# Side-chain changes in a nanobody designed against YbaB

The target was the nucleoid-associated protein YbaB from Nocardia.

Target sequence: MVTDFAALEADATAQIHRMRRLAEDIAAIKVDHTSDDATVTAVVDGAGRLLDLRLTEGISRLSPTEFDSAVVTAASVAAQRALAVRGGLVEDFNSKVNKQQQGEQ

Starting nanobody, numbered sequentially along the chain: QVQLQESGGGLVQAGGSLRLSCAGSGRFNILTLIAWFRQAPGKEREFVSSIFLLNDRKVYRDSVKGRFTIARDNAANAVYLQMNSLKPEDTAVYYCAAIDLVTLKSYWGQGTQVTVSS

Modelled complex:
């Protein structure tokens, strides 16, 4: 029946759009984290890769130990947040696939 | 494992210039923050300038803006601090630090003395 093939094509097309949207959302992830004292901001992508590190002149008041900790913590927290955002997008996508397998349409 | 060596310190008259160099025993990876600190007698070590090697983003403490320039020297695998219009208050031991954001390890040099006479 021609109607049956058209429905299968529509389902496949919808799934391709969902996969493309997930890939686009992951590719668009950029997360920043600013230290508590506002001296360091780290920017990371969806892979947790460091894209930028911004320091304010307020860093001039930091001791060497405080400076090191602020830089490392900002980069580490930003990466953790970016990976959490990616994990949420993947979990949302997997939930939709599971509902389709249970016959929900 | 990276070892840092500072050079270029010395005695200079006020208004003079010095160039400090921070050389690594190995190549700095592109995700490295290089910073200069200084410590005057009886004072705590304080930030002077930094450069993030990925994008050459530079930061200066206000008291050195317009007088000091930080830059990388790719040929020498080093970062330098050009210090112009030096003042007696710039007298300190200058330390180089590298924070490797791949390994999350930091390294410090031994320091180089800068003395600015009035």
């Amino acid at each position: 029946m021609v109607t049956d093939f058209a429905a299968l094509e529509a389902d496949a097309t919808a799934q391709i759009h969902r996969m493309r949207r997930l890939a686009e959302d992951i590719a668009a992830i950029k997360v920043d984290h600013t230290s508590d004292d506002a001296t360091v901001t780290a920017v990371v992508d969806g892979a947790g890769r460091l894209l930028d590190l911004r320091l304010t002149e307020g860093i001039s008041r930091l001791s060497p130990t405080e400076f090191d900790s602020a830089v490392v913590t900002a980069a580490s927290v930003a990466a953790q947040r970016a990976l959490a955002v990616r994990g949420g997008l993947v979990e949302d996508f997997n939930s939709k696939v599971n509902k389709q397998q249970q016959g929900e349409q | 494992q990276v070892q840092l060596q500072e050079s270029g310190g010395g005695l200079v008259q006020a208004g003079g210039s010095l160039r400090l160099s921070c050389a690594g025993s190995g190549r700095f990876n592109i995700l490295t923050l290089i910073a200069w600190f200084r410590q005057a007698p009886g004072k705590e070590r304080e930030f002077v300038s930094s450069i993030f090697l990925l994008n050459d983003r530079k930061v200066y403490r206000d008291s050195v803006k317009g007088r000091f320039t930080i830059a990388r020297d790719n040929a020498a695998n080093a970062v330098y601090l050009q210090m112009n219009s030096l003042k007696p208050e710039d007298t300190a031991v200058y330390y180089c630090a590298a924070i490797d954001l791949v390994t999350l390890k930091s390294y410090w040099g031994q320091g180089t003395q800068v003395t600015v006479s009035s």

All structures and shifts in binding were predicted by computation, and none was confirmed experimentally.

## p.Phe28Ile/p.Leu31Gly/p.Ile34Val

Carrying p.Phe28Ile/p.Leu31Gly/p.Ile34Val, the binder was predicted to attach about as firmly as the starting design, which was retained. Of these CDR1 residues, only Leu31 had reached the target, grazing its Leu50, and no replacement made a lasting contact. Binder Leu33 gained packing against target Leu55 without evident benefit.

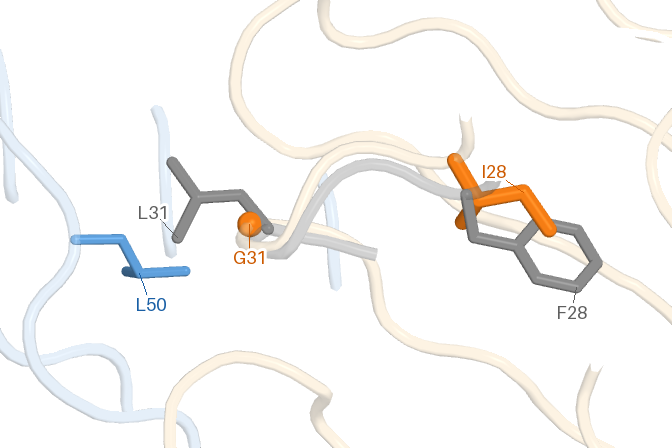
Binder changes p.Leu31Gly and p.Phe28Ile with target Leu50, showing old side chains in gray, new ones in orange and the target residue in blue. Here and below, any dashes link polar atoms that lie close in one sampled model; only those that persist from model to model count as bonds in the text.

## p.Leu54Met

When p.Leu54Met was introduced, the modelled complex was tighter, and this became the best design so far. Both side chains at this CDR2 position lay against target Leu51. The flexible methionine may have fitted that surface better, although the contacts alone did not explain the gain.

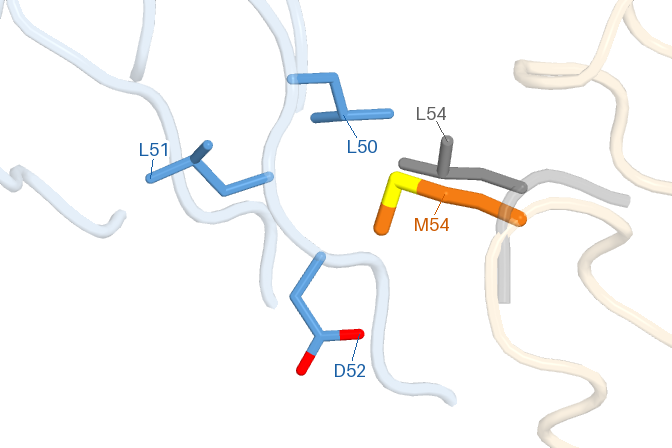
The p.Leu54Met change with target Leu50, Leu51 and Asp52.

## p.Ile99Tyr

Variant p.Ile99Tyr showed a large loss in computed affinity. In CDR3, Ile99 had rested on target Phe67 and Val71, whereas the tyrosine design could not be placed reliably. A long, rigid ring was probably hard to accommodate against this helix.

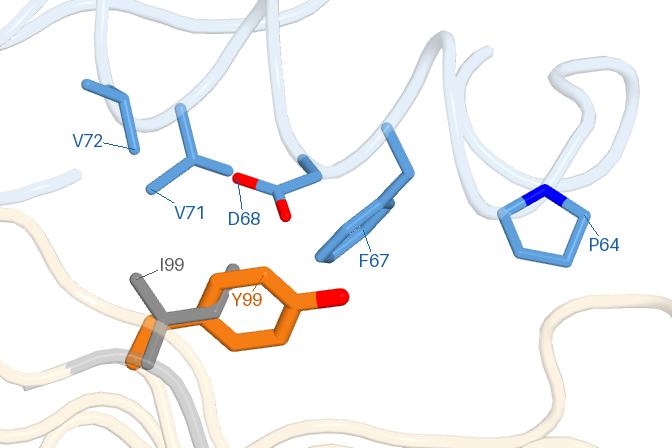
The p.Ile99Tyr change with target Phe67, Asp68 and Val71.

## p.Leu33Val/p.Ser50Glu/p.Phe52Trp

For p.Leu33Val/p.Ser50Glu/p.Phe52Trp, binding was expected to be far weaker than for the best design so far. In CDR1, Leu33 had contacted target Leu53, Leu55, Phe67 and Val71. In CDR2, Ser50 had skimmed target Leu55 and Ile59, while Phe52 covered target Leu50, Asp52 and Leu53. No dependable binding geometry emerged. Shortening residue 33, charging residue 50 or enlarging residue 52 could each have contributed.

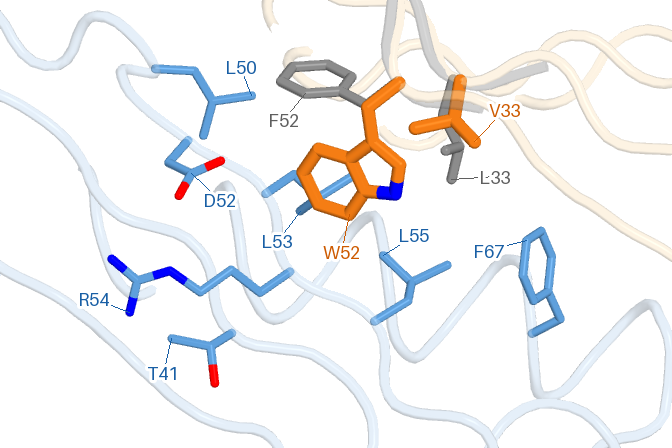
The p.Phe52Trp and p.Leu33Val changes laid onto the earlier pose, with target Leu50, Asp52, Leu53, Leu55 and Phe67.

## p.Ser106His

Once p.Ser106His was made, the binder was predicted to hold the target much more loosely. Ser106 in CDR3 had formed a hydrogen bond with target Asp68, and histidine left the binder's position uncertain. Its bulkier ring may have been unable to reproduce the geometry of the short hydroxyl side chain.

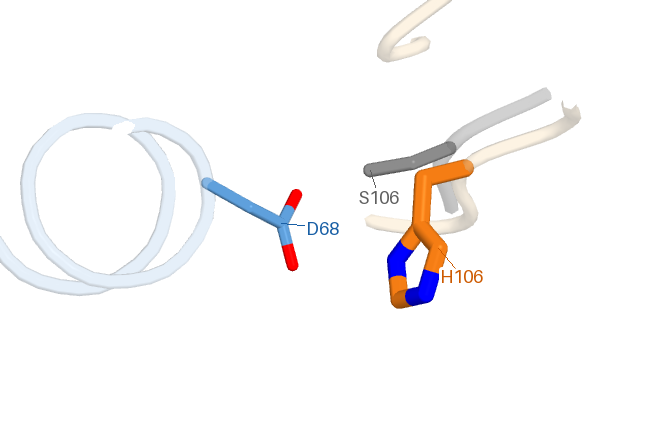
The p.Ser106His change with target Asp68.

## p.Arg57Tyr

Carrying p.Arg57Tyr, the binder was expected to attach far less firmly. Arg57 in CDR2 had formed a salt bridge with target Asp52 while lying against the like-charged target Arg54. Neutral tyrosine gave no convincing complex, suggesting that the salt bridge had outweighed any repulsion.

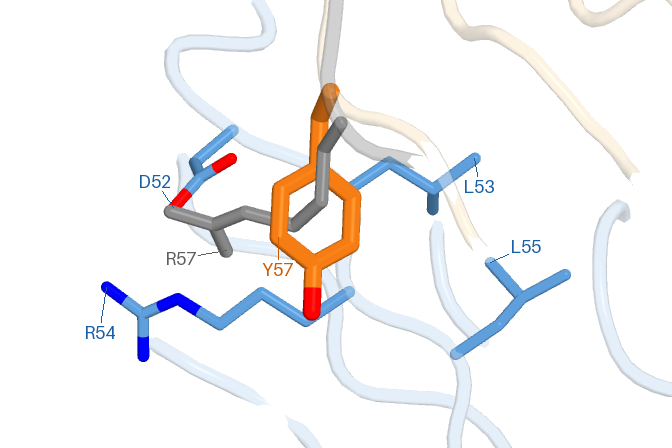
The p.Arg57Tyr change with target Asp52 and Arg54.

## p.Phe52His/p.Leu101His/p.Ser106Val

When p.Phe52His/p.Leu101His/p.Ser106Val was introduced, the predicted complex was much weaker. Polar histidines replaced Phe52, which had covered target Leu50, Asp52 and Leu53, and CDR3 residue Leu101, which had met target Leu50 and Val71. Valine removed the hydroxyl that had bonded to target Asp68. The resulting arrangement was unresolved, and no single change could be held responsible.

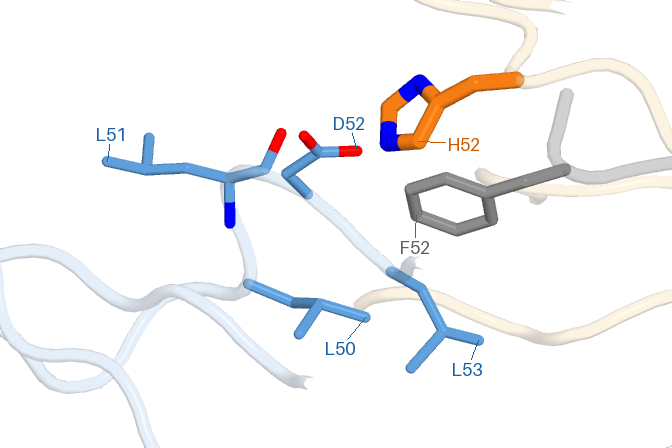
The p.Phe52His change with target Leu50, Asp52 and Leu53.

## p.Leu33Trp

Variant p.Leu33Trp lost much of its predicted affinity. Leucine had sat against target Leu53, Leu55, Phe67 and Val71. Tryptophan instead met target Val44, Arg49, Leu50 and Ala75 and hydrogen-bonded to the backbone of Gly48. The binder shifted, separating its Leu31, Phe37 and Phe47 from target Leu50, Pro64 and Phe67, respectively. The indole was apparently too large for the original site, gaining contacts at the expense of the wider interface.

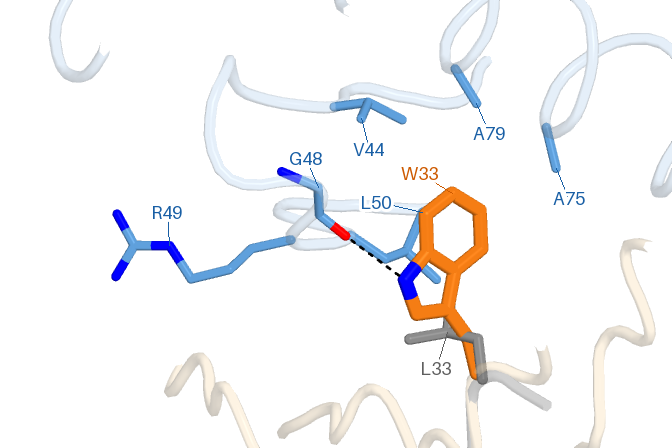
The p.Leu33Trp change, with the old binder laid onto the new pose, and target Val44, Gly48, Arg49, Leu50 and Ala75.

## p.Leu101Tyr

For p.Leu101Tyr, expected binding fell far below that of the best design so far. Leucine had bridged target Leu50 and Val71, but tyrosine yielded no trustworthy placement. One possible cause was its hydroxyl, which would be costly to bury among hydrophobic side chains without a partner.

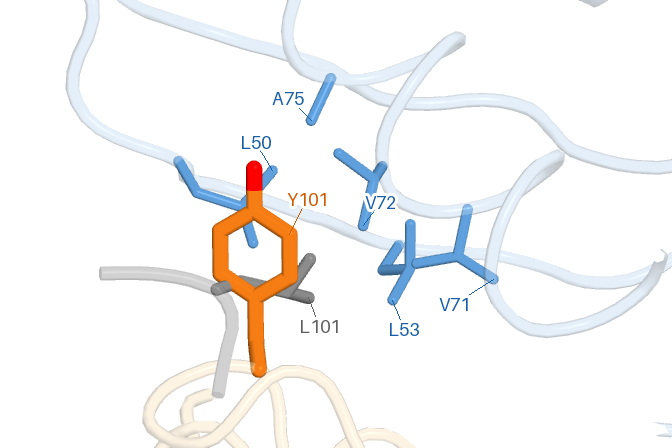
The p.Leu101Tyr change with target Leu50, Leu53, Val71 and Ala75.

## p.Ile99Thr

With p.Ile99Thr in place, the modelled binder held the target more loosely. Packing against target Phe67 and Val71 gave way to glancing contact with Asp68, Val71 and Val72. Threonine is branched like isoleucine but smaller and more polar, so it probably filled this hydrophobic site less well.

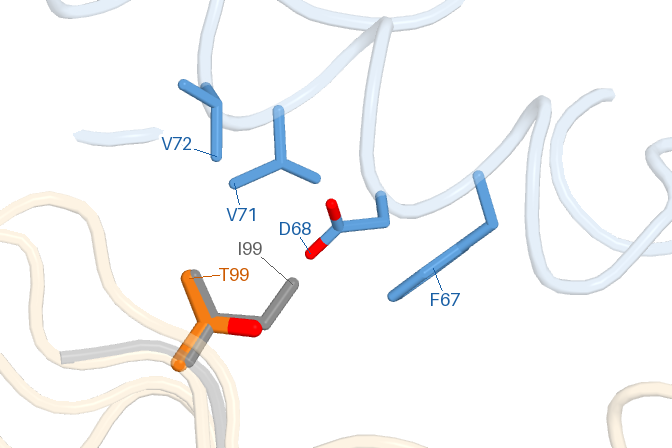
The p.Ile99Thr change with target Phe67, Asp68, Val71 and Val72.

## p.Leu101Gly

Carrying p.Leu101Gly, the binder was predicted to attach less firmly. Glycine lost target Val71 and only brushed Leu50. The binder moved, and its Phe37, Phe47 and Phe52 picked up target Ile59, Leu55 and Leu51, respectively. However, binder Leu31 lost target Leu50, and binder Leu33 lost target Phe67 and Val71. A side chain at position 101 thus seemed to help seat CDR1.

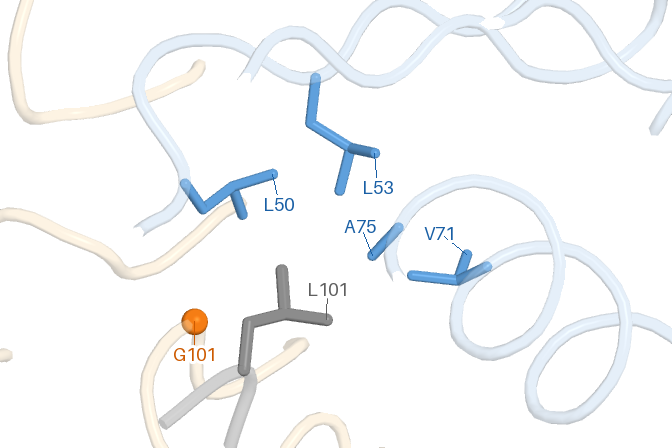
The p.Leu101Gly change with target Leu50 and Val71.

## p.Ile99Phe

When p.Ile99Phe was introduced, the computed complex was far weaker. No well-defined arrangement replaced isoleucine's fit against target Phe67 and Val71. Since phenylalanine fared like tyrosine despite lacking the hydroxyl, ring size or shape was the likelier obstacle here.

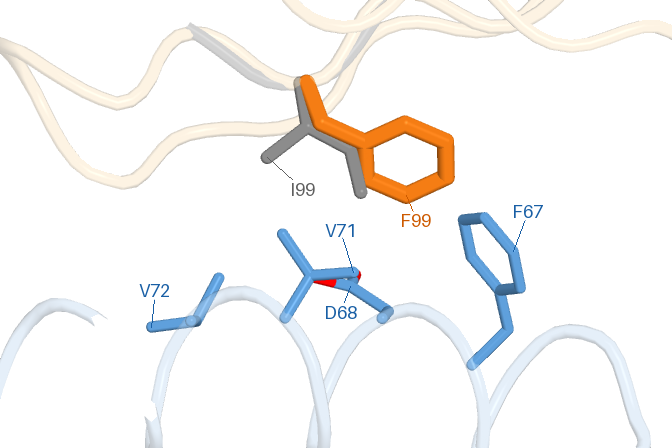
The p.Ile99Phe change with target Phe67, Asp68, Val71 and Val72.

## p.Ser106Lys

Variant p.Ser106Lys showed a steep loss in predicted affinity. Lysine might in principle have replaced serine's hydrogen bond to target Asp68 with a salt bridge, yet the binder could not be positioned with confidence. Complementary charge apparently did not compensate for the extra length.

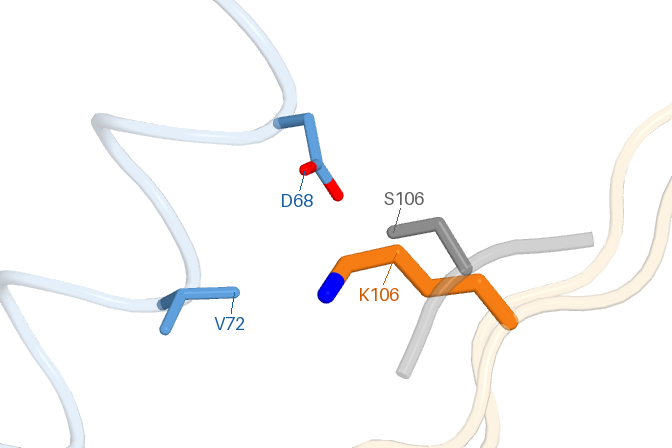
The p.Ser106Lys change with target Asp68 and Val72.

## p.Leu101Ile

For p.Leu101Ile, binding was expected to be much weaker than for the best design so far. Isoleucine kept target Leu50 but exchanged Val71 for Leu53. Binder Val59 also lost target Ile59, while binder Asp62 came against target Glu57. Branching nearer the backbone may have hindered reach to the helix, but these differences did not fully explain so large a loss.

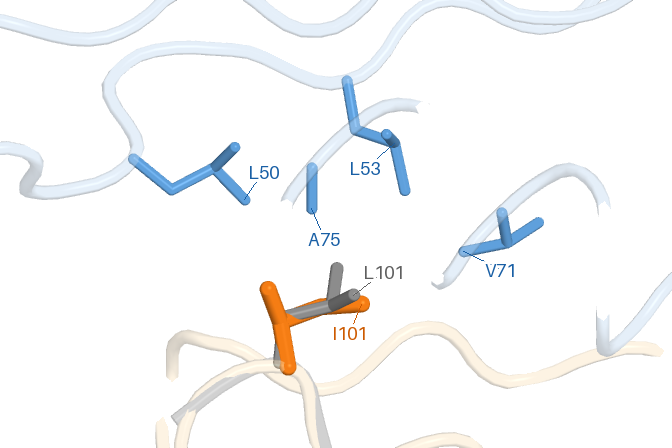
The p.Leu101Ile change with target Leu50, Leu53 and Val71.

## p.Leu31Tyr

Once p.Leu31Tyr was made, the binder was predicted to bind about as before, and the change was not kept. Tyrosine lay against target Leu50 as leucine had. Together with the earlier design containing Gly31, this suggested a tolerant, peripheral position.

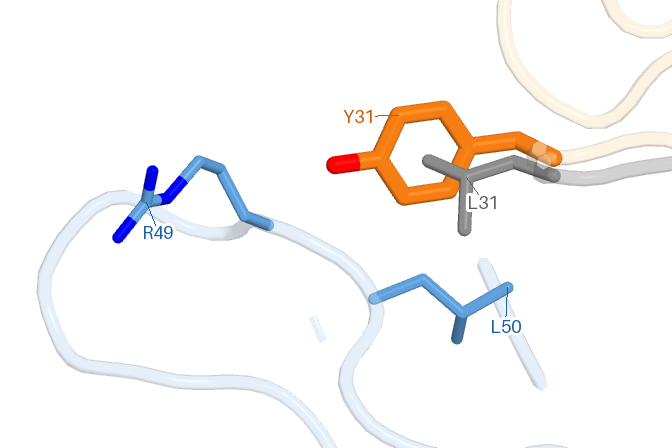
The p.Leu31Tyr change with target Arg49 and Leu50.

## p.Ser50Leu

Carrying p.Ser50Leu, the binder was expected to attach much less firmly. Where serine had scarcely reached target Leu55 and Ile59, leucine pressed against both and against Phe67. Binder Leu104 also gained target Ser76. However, binder Leu33, Phe47 and Phe52 lost target Leu53, Phe67 and Asp52, respectively, suggesting that the added bulk displaced its neighbours.

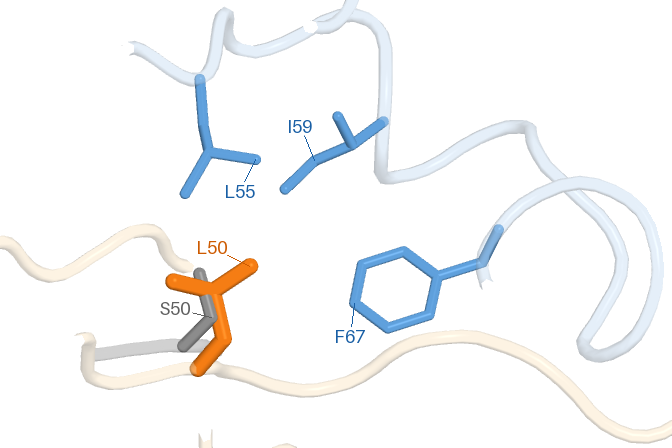
The p.Ser50Leu change with target Leu55, Ile59 and Phe67.

## p.Ser50Asp

When p.Ser50Asp was introduced, the modelled complex was far weaker, and its geometry was uncertain. In serine's place, aspartate would have brought a charge beside target Leu55 and Ile59. Stripping water from a carboxylate there was probably unfavorable, as it may have been in the design containing Glu50.

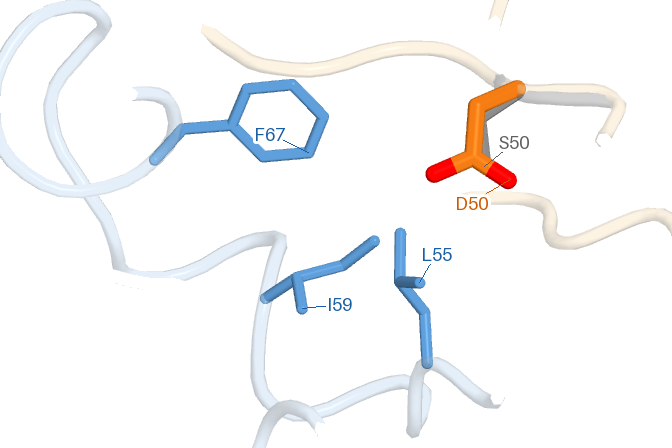
The p.Ser50Asp change laid onto the earlier pose, with target Leu55, Ile59 and Phe67.

## p.Met54Arg/p.Val59Phe/p.Ser106Thr

Variant p.Met54Arg/p.Val59Phe/p.Ser106Thr gained predicted affinity and became the best design so far. Binder Arg54 preserved methionine's contact with target Leu51 and added a hydrogen bond to the backbone of target Leu50. In CDR2, Phe59 extended valine's coverage of target Leu55 and Ile59 to Thr56 and Glu57. Binder Thr106 maintained the hydrogen bond to target Asp68.

Elsewhere, binder Asn55 bonded to the backbone of target Leu51, binder Arg57 added packing against target Asp52, and binder Phe47 exchanged target Ser60 for Leu55. Binder Lys65 lost its salt bridge to target Glu57, and binder Leu104 left target Val72. Broader contact along the target's strand plausibly outweighed these losses, although no change was tested alone.

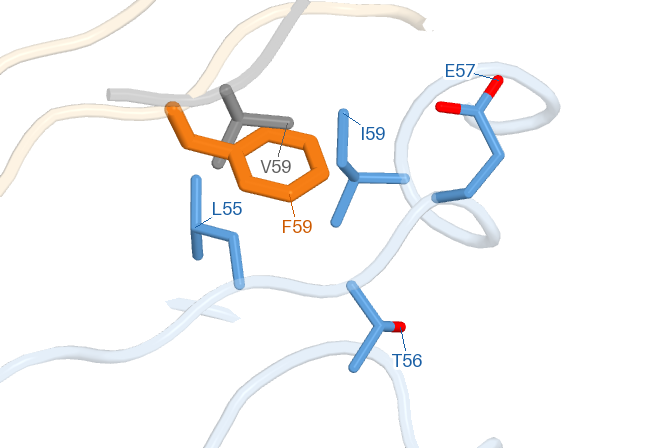
The p.Val59Phe change with target Leu55, Thr56, Glu57 and Ile59.

## p.Leu101Phe

For p.Leu101Phe, binding was expected to be stronger than for the best design so far, and the change was kept. Leucine had by then contacted target Leu50, Val71 and Val72, and phenylalanine added Leu53 and Ala75. Binder Leu33 lost target Val71, binder Phe52 lost target Leu53, and binder Arg54 lost its bond to target Leu50. The ring appeared to fill the hydrophobic space between strand and helix more completely. The contrast with tyrosine pointed to the hydroxyl as a liability, although the two were tried in different backgrounds.

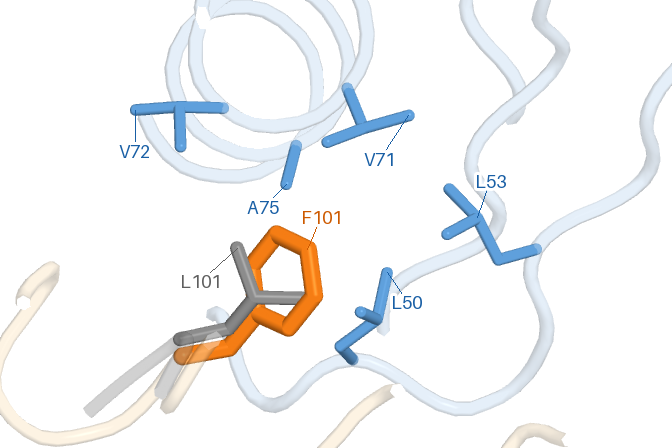
The p.Leu101Phe change with target Leu50, Leu53, Val71, Val72 and Ala75.

## The final design: p.Leu54Arg/p.Val59Phe/p.Leu101Phe/p.Ser106Thr

The best design overall had a confidently modelled interface and was predicted to bind far more strongly than the starting nanobody.

Final sequence: QVQLQESGGGLVQAGGSLRLSCAGSGRFNILTLIAWFRQAPGKEREFVSSIFLRNDRKFYRDSVKGRFTIARDNAANAVYLQMNSLKPEDTAVYYCAAIDFVTLKTYWGQGTQVTVSS

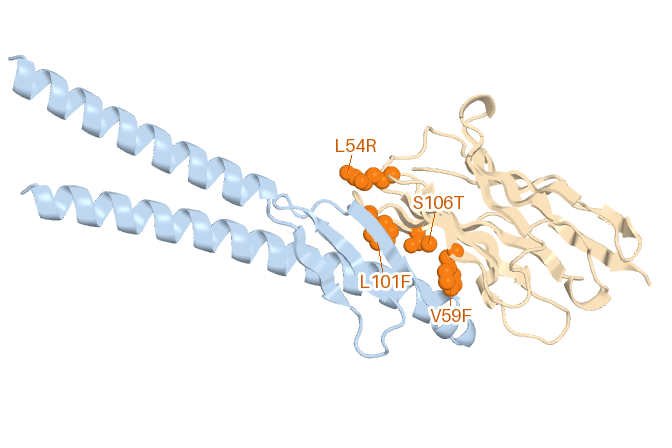
The final complex, with the target in pale blue, the binder in pale orange and side chains differing from the start as orange spheres.

## What the predictions favored

The predictions favored hydrophobic coverage of target Leu50, Leu53, Leu55, Ile59, Phe67 and Val71. Binder Leu33, Phe52, Ile99 and Phe101 supplied much of it, along with Phe59, which arrived in a combined change. Framework residues Phe37, Arg45, Phe47 and Trp108, never varied, covered the region around target Pro64 and Phe67. Shape mattered at each site: position 101 suited a nonpolar ring, whereas positions 33 and 99 did best with medium-sized aliphatic side chains.

Around this core, the favored binder had a short hydroxyl side chain at 106 for target Asp68, and Asn55 and Arg57 for target Asp52. A long, flexible residue at 54 lay along target Leu51, and position 50 stayed small and uncharged. Position 31 tolerated variation.

In the binder, the predictions disfavored tryptophan at 33, bulk or negative charge at 50, tyrosine at 57, aromatic rings or threonine at 99, tyrosine, isoleucine or glycine at 101, and histidine or lysine at 106.